# Reading an antibody interface on a helix-hairpin-helix protein

The surface covered here is a patch of short helices and loops, rich in acidic side chains with a few basic ones among them. It belongs to a Balneolaceae protein containing a class 1 helix-hairpin-helix DNA-binding motif, and the binder is an antibody Fv. All structures and binding outcomes are computed, not measured.

Target sequence: MEVPKETASETEAEEVEPVSDIININTASLQQLQKLDGIGPAYAQRILDYREANDGFDSIDELVNVKGIGEKRLENIRPYIKLED

Starting binder: VH: QVQLVQSGAEVKKPGASVKVSCKASGYTVTVRVMHWVRQAPGQRLEWMGWIILRSGYARYSQKFQDRVTITRDTSTTTAYMELSSLRSEDTAVYYCALITNDYDINTLSIWGQGTMVTVSS VL: DIVMTQSPDSLAVSLGERATINCKSSQSLLYKSDGQNALAWYQQKPGQPPNLLIYWASTRASGVPDRFSGSGSGTDFTLTISSLQAEDVAVYYCHQSYKTPYTFGGGTKVEIK

Structure prediction before any mutation:
Amino acid sequence: MEVPKETASETEAEEVEPVSDIININTASLQQLQKLDGIGPAYAQRILDYREANDGFDSIDELVNVKGIGEKRLENIRPYIKLED
Amino acid sequence: QVQLVQSGAEVKKPGASVKVSCKASGYTVTVRVMHWVRQAPGQRLEWMGWIILRSGYARYSQKFQDRVTITRDTSTTTAYMELSSLRSEDTAVYYCALITNDYDINTLSIWGQGTMVTVSS
Amino acid sequence: DIVMTQSPDSLAVSLGERATINCKSSQSLLYKSDGQNALAWYQQKPGQPPNLLIYWASTRASGVPDRFSGSGSGTDFTLTISSLQAEDVAVYYCHQSYKTPYTFGGGTKVEIK
């Protein structure tokens, strides 16, 4: 019937906007963080640990305070991360 | 290798401000984050804040948030800590300290020589 | 704020004997990611800046003699000097870098008996 499934399908299609390749490090899940090049499960969990302990990141550069994330690793991921939607 | 050299001792009146400098020098270690820590006579060490030298972004201990400003000069690899509205209890040795380039985040392995700031009427 | 409590406040130990210093944090310093504790030990001699001895609770910093060791996890940590030397007379501080503000213990003064 005239079920709103067409609206749901339309909504799902419109809601399936291109997921930004840019990952919000203040809200990203462990799985989402691992999409970053060079960020495996261990580094992703370290990002989450820092985020929890410090009430989020106020600057992308703050990532150098995360164990194992130095200048080189930060520069590699900088184009693909953000702090806010 | 890396040495942190701080500005000289200061004597201040209550209500004044003080600005302490800390210059990183020496061979090849990239200095990324500079911390400031103070120690009143006979008291424990007290963390004040840090600055990311590349961006100038700083975070402060909430205790000092209203009175401390940490800045840097990118051309000289120098950090500055300014403490305003000085009180007698601000009499302390002020240290800068840094993390090595190793994976040792927030572990302060290199310290400046300290700057004595005396606040007296 | 994470409160760091050291005991004892002072300790007198004969040359060559063991010195044991305890540090307790008001909350866990254990990182989930690697099981490491964000806990360091510093030595400070009069008129000098602190000197890093131990990081991650149990890893000796470069150049630190083998007689210094750290142990513990979570909230309870220990610094041990297995055979006290004259140059070990100093104040020792534990320090947490888990959460800002990064806080220090009250210190333990170690003296020769």

Numbering runs sequentially along each chain. Binder residues are marked VH or VL, and unmarked residues are the target's. Each mutant is built on and compared with the current lead, initially the starting binder.

## Mutant 1

Is VH I52V with VH R59Y and VH Y103F worth pursuing? No, it is predicted to bind worse.

In CDR-H2, VH Ile52 packs against Asp61 and Glu62, while VH Arg59 forms salt bridges with Asp58 and Glu62 and hydrogen-bonds to the Asn54 and Gly56 backbone. VH Tyr103 in CDR-H3 only grazes Lys67 and Gly68. The mutant has no reliable pose, so blaming the lost positive charge is an inference.

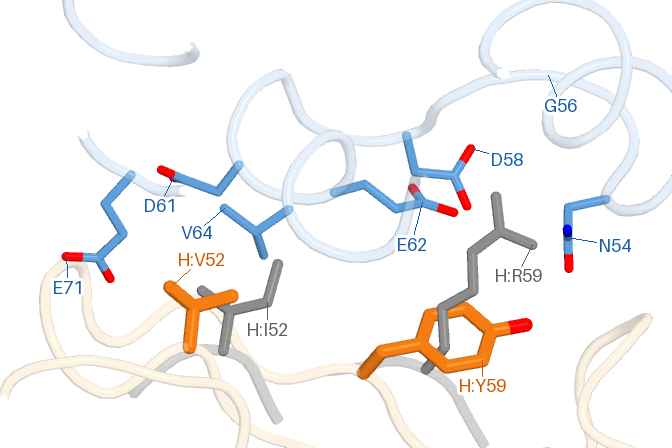
VH R59Y and I52V near Asp58, Asp61 and Glu62, with old side chains gray, new ones orange and target residues blue. Dashes in these pictures mark polar contacts in a single prediction; some don't hold up in repeat predictions, and the text doesn't count them.

## Mutant 2

Are VH R32K, I52V and S55P likely to strengthen binding? No, they are predicted to weaken it greatly.

VH Arg32 in CDR-H1 rests on Glu71, and VH Ile52 and VH Ser55 in CDR-H2 both touch Asp61. Proline cannot supply serine's hydrogen bond and may distort the loop, but no trustworthy complex emerges to show which substitution matters.

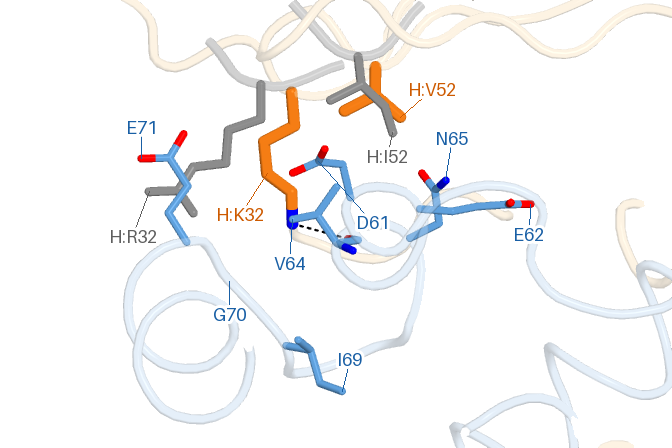
VH I52V and R32K near Asp61, Glu62 and Glu71.

## Mutant 3

How do VH R54G, VH Y57H and VL K32S affect complex formation? They are predicted to leave it about the same.

In CDR-H2, VH Gly54 gives up the Glu75 salt bridge but also removes a positive charge near Arg78. VH His57 still packs on Asp58 and Ser59, without tyrosine's hydrogen bond. In CDR-L1, VL Ser32 trades a Glu52 salt bridge for a hydrogen bond to Asp49. Gains and losses may cancel, and the lead stays.

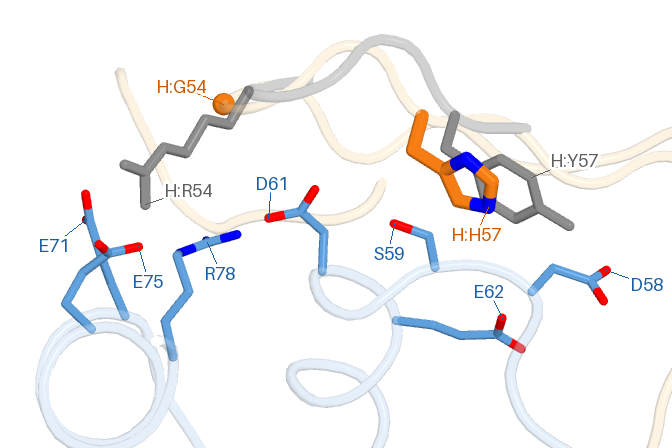
VH Y57H and R54G near Asp58, Ser59, Glu75 and Arg78.

## Mutant 4

Will VH Y57W, VH I105V and VL Y31D let the binder engage more strongly? No, predicted engagement is far weaker.

The original residues contact Asp58 and Ser59 (VH Tyr57), Asn65 (VH Ile105, CDR-H3) and Asp49 (VL Tyr31, CDR-L1). Placing aspartate beside Asp49 could cause repulsion, though the mutant's placement is too uncertain to tell.

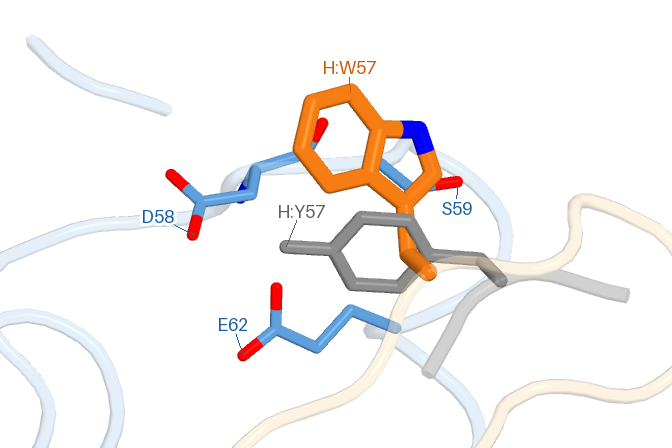
VH Y57W near Asp58, Ser59 and Glu62.

## Mutant 5

Do VH W50G and Y57G strengthen binding? No, predicted binding gets weaker.

These CDR-H2 rings cover Glu62 and the Asp58–Ser59 stretch, respectively. Glycine leaves no side chain to pack, which plausibly explains why the model finds no convincing binding position.

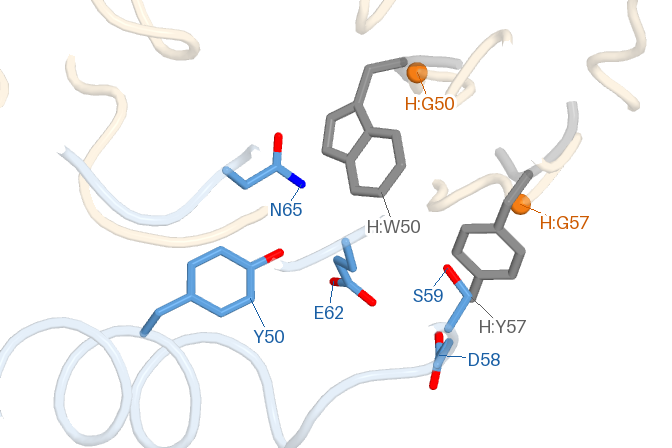
VH Y57G and W50G near Asp58, Ser59 and Glu62.

## Mutant 6

Is VH Y57H with VL W56D an upgrade over the current lead? Yes, it is a predicted upgrade, and both substitutions carry forward.

VH His57 again keeps the packing and drops the hydrogen bond. In CDR-L2, VL Asp56 forms a salt bridge with Lys67, where tryptophan merely packs. VL Asp34 also gains a salt bridge with Arg46. Charge pairing is a likely benefit, although neither substitution is tested alone.

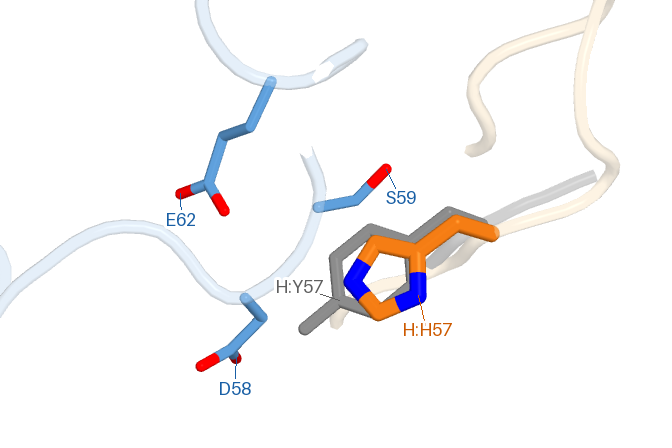
VH Y57H beside Asp58, Ser59 and Glu62.

## Mutant 7

Is VH R32N with VH R54H worth pursuing? Not for binding, which is predicted to be essentially unchanged.

VH Asn32 loses arginine's packing on Val64. VH His54 only brushes Asp61 and Glu71, giving up salt bridges with Glu71 and Glu75. Relief from repulsion by Arg78 may offset this. The lead stays.

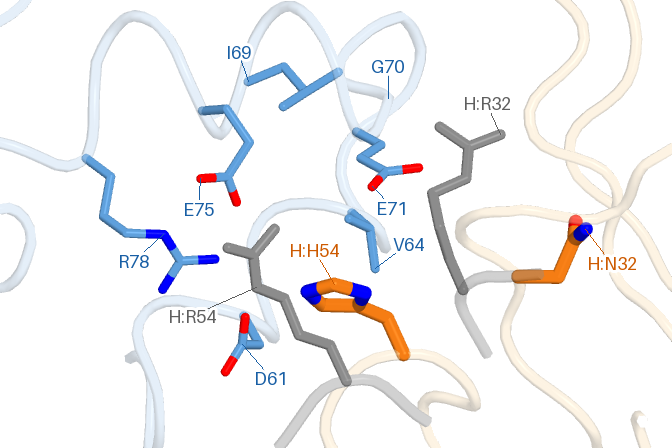
VH R54H and R32N near Val64, Glu71, Glu75 and Arg78.

## Mutant 8

Is VH I52N likely to strengthen binding? No, the prediction is weaker binding.

Asparagine keeps contact with Asp61 and adds a hydrogen bond to its backbone, but loses isoleucine's packing on Glu62. This lone substitution suggests that nonpolar bulk is worth more here than an extra polar bond.

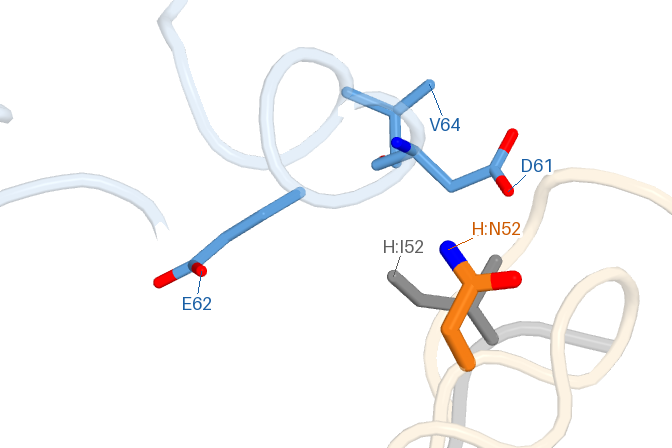
VH I52N beside Asp61, Glu62 and Val64.

## Mutant 9

What does VH N106M do to complex formation? It is predicted to favor it, making this the current lead.

Asparagine at this CDR-H3 position packs on Lys67, whereas methionine reaches Asn65 too. Its longer, flexible, nonpolar side chain probably covers this stretch more fully.

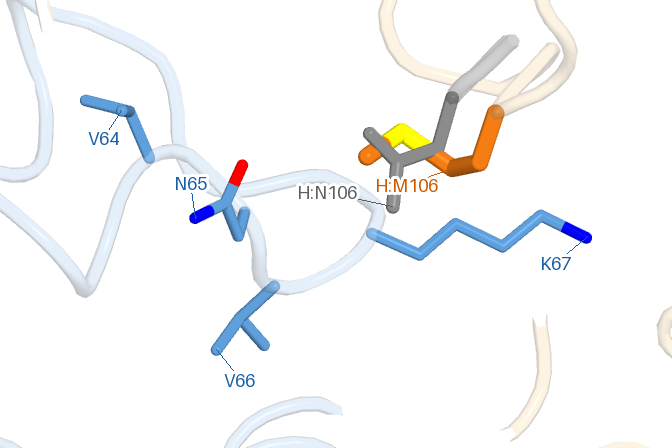
VH N106M beside Asn65, Val66 and Lys67.

## Mutant 10

Will VH D104Y and VL Y31W let the binder engage more strongly? Yes, stronger engagement is predicted, and both join the lead.

In CDR-H3, VH Asp104 hardly reaches Lys67, while tyrosine hydrogen-bonds to Tyr43 and lies against Gly68. VL Trp31 extends the packing on Asp49 to Ala53, and VL Lys32 gains a backbone hydrogen bond to Asp49. Either larger side chain could help by covering more surface.

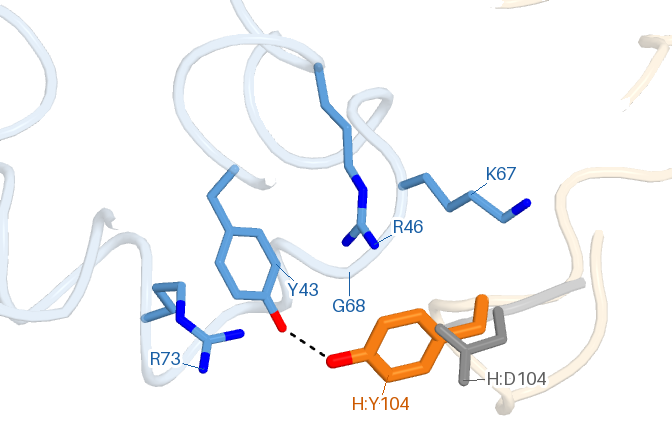
VH D104Y near Tyr43, Lys67 and Gly68.

## Mutant 11

Does VH T30N strengthen binding? No, computed binding gets weaker.

Neither residue at this CDR-H1 position holds a steady target contact. Nearby VH Arg32 loses a hydrogen bond to the Val64 backbone and gains packing on Gly70. These indirect shifts do not clearly explain the result.

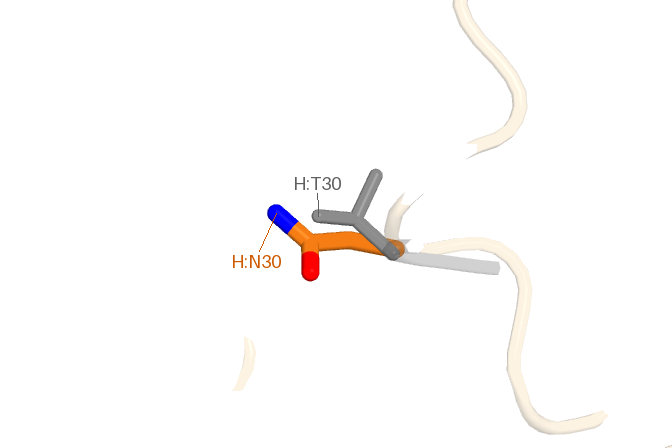
VH T30N, with no target residue close enough to draw.

## Mutant 12

Are VH I99K, VL S33A and VL S97N an upgrade over the current lead? Yes, they are a predicted upgrade, and all carry forward.

VH Lys99 in CDR-H3 just reaches Val64 and Asn65, which isoleucine does not. VL Ala33 in CDR-L1 loses serine's side-chain hydrogen bond to Asp49 but keeps the backbone bond and the packing on Gln45 and Arg46. VL position 97 in CDR-L3 makes no steady contact either way.

Elsewhere, VH Thr30 settles on Glu71, VH Val31 on Val64, and VH Arg54 pairs with Asp61, while VH Arg32 and VH Ser55 each lose a contact. The gain may reflect this resettling and cannot be assigned to one substitution.

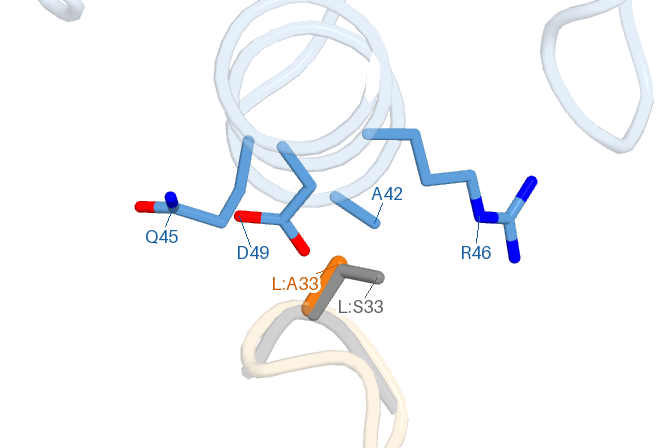
VL S33A beside Gln45, Arg46 and Asp49.

## Mutant 13

Is VL K32S with VL Q36E worth pursuing? Not for binding, as the prediction is about the same.

Within CDR-L1, VL Ser32 gives up the Glu52 salt bridge, while VL Glu36 turns a glancing contact with Lys67 into one. VL Asp34 pairs with Arg46, but contacts with Glu71 and Asn54 disappear. The exchange appears even, so the lead stays.

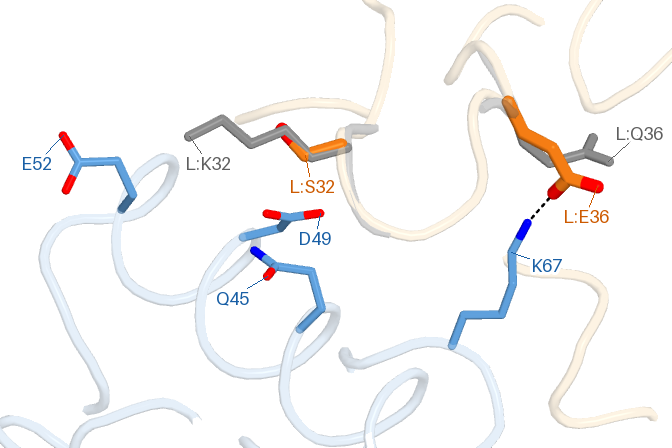
VL K32S and Q36E near Asp49, Glu52 and Lys67.

## Mutant 14

Are VL K32S and D56W likely to strengthen binding? No, they are expected to weaken it.

VL Ser32 trades the Glu52 salt bridge for another hydrogen bond to Asp49, and VL Trp56 reverts from pairing with Lys67 to packing on it. The shifts elsewhere match the previous mutant's. Since VL K32S appears in two neutral mutants, losing VL Asp56 is the likelier cause.

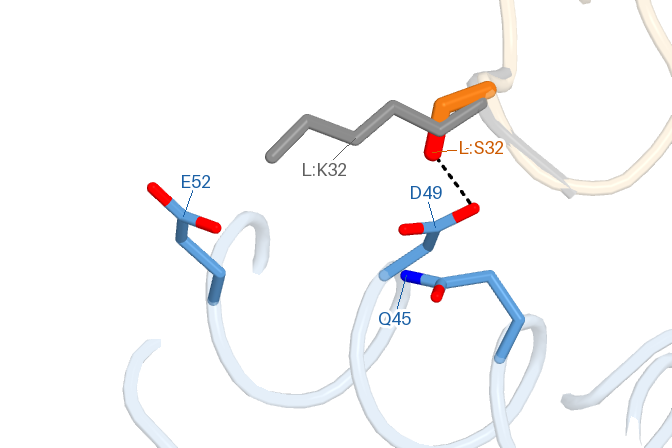
VL K32S beside Gln45, Asp49 and Glu52.

## Mutant 15

How do VL Q36E and N37D affect complex formation? They are predicted to leave it unaffected, and are not kept.

VL Glu36 again pairs with Lys67, but VL Asp34 switches from Lys67 to Arg46. Neighboring VL position 37 has no steady contact before or after. Lys67 seems simply to exchange partners.

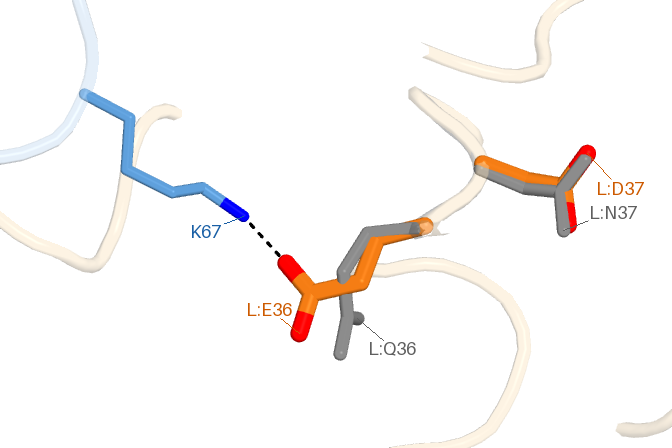
VL Q36E and N37D near Lys67.

## Mutant 16

Will VH R59N and VL A33M let the binder engage more strongly? No, it is predicted to engage less strongly.

VH Asn59 only skims Asp58, losing arginine's salt bridges and hydrogen bonds. VL Met33 shifts its packing from Arg46 to Ala42, keeps Gln45 and loses the backbone bond to Asp49. VL Lys32 releases Asp49 and Glu52, and VH Arg54 releases Asp61, although VL Asp34 gains Arg46. Lost charge, added bulk or both may be responsible.

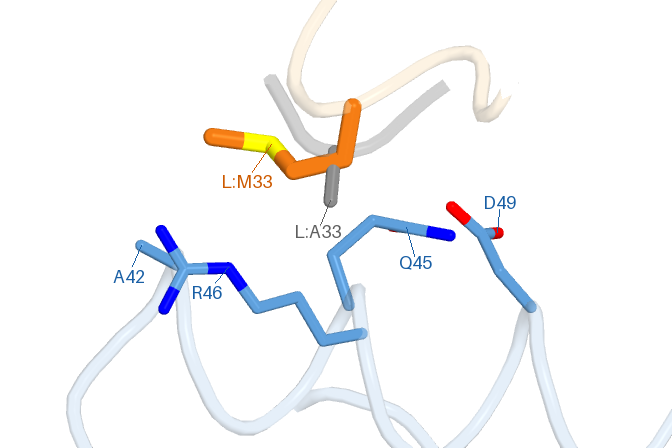
VL A33M beside Ala42, Gln45, Arg46 and Asp49.

## Mutant 17

Does VH Y103I strengthen binding? No, predicted binding stays about the same, and the lead stays.

Isoleucine keeps the backbone-to-backbone hydrogen bond with Gly68 and the packing on Gly68 and Gly70. It loses Ile69, and VH Thr30 slips off Glu71. The main chain probably matters more here than the ring.

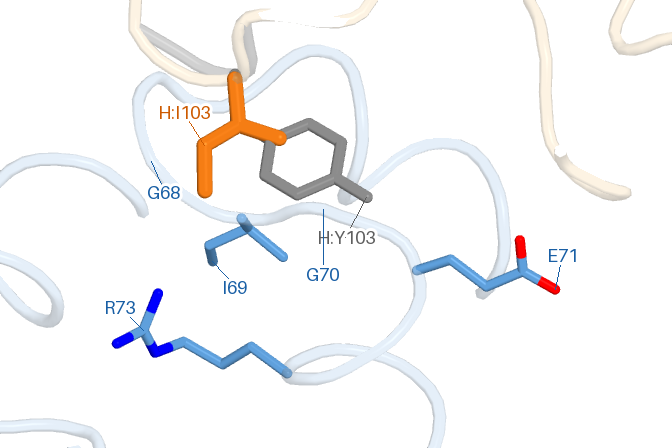
VH Y103I beside Gly68, Ile69 and Gly70.

## The best design and what the target favors

Mutant 12 is the best overall, with a confidently modelled interface and far better predicted binding than the start. It carries VH Y57H, I99K, D104Y and N106M, and VL Y31W, S33A, W56D and S97N.

Final sequence: VH: QVQLVQSGAEVKKPGASVKVSCKASGYTVTVRVMHWVRQAPGQRLEWMGWIILRSGHARYSQKFQDRVTITRDTSTTTAYMELSSLRSEDTAVYYCALKTNDYYIMTLSIWGQGTMVTVSS VL: DIVMTQSPDSLAVSLGERATINCKSSQSLLWKADGQNALAWYQQKPGQPPNLLIYDASTRASGVPDRFSGSGSGTDFTLTISSLQAEDVAVYYCHQNYKTPYTFGGGTKVEIK

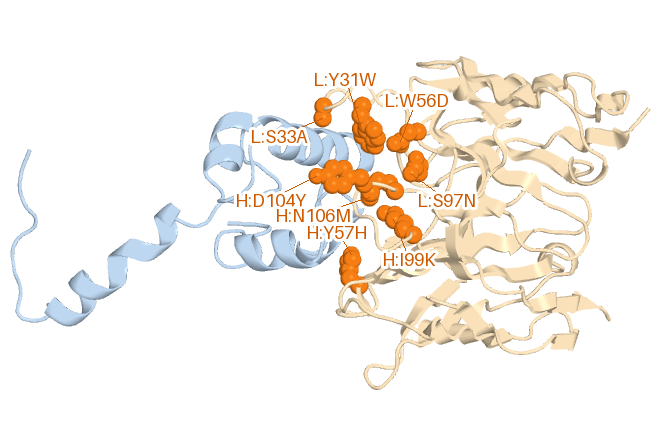
The final complex, with the target pale blue, the binder pale orange and side chains that differ from the start as orange spheres.

The predictions favor both packing and charge pairing at the acidic stretch from Asp58 to Glu62. That means nonpolar VH Ile52, rings at VH 50 and 57, and positively charged VH Arg59. Along Asn65 to Gly70, they favor methionine at VH 106, tyrosine at VH 104 and a backbone hydrogen bond from VH 103, with VL Asp34 and VL Asp56 meeting Lys67. Against the Gln45 to Ala53 helix, they favor a large aromatic at VL 31 and a small residue at VL 33.

Single substitutions support VH Met106 and argue against asparagine at VH 52 or 30, while the other side-chain preferences rest on combined changes and modelled contacts. Those caution against removing VH Arg59 or VL Asp56, stripping the CDR-H2 rings, placing an acid beside Asp49, or crowding VL 33. Further acids near Lys67 bring no predicted gain.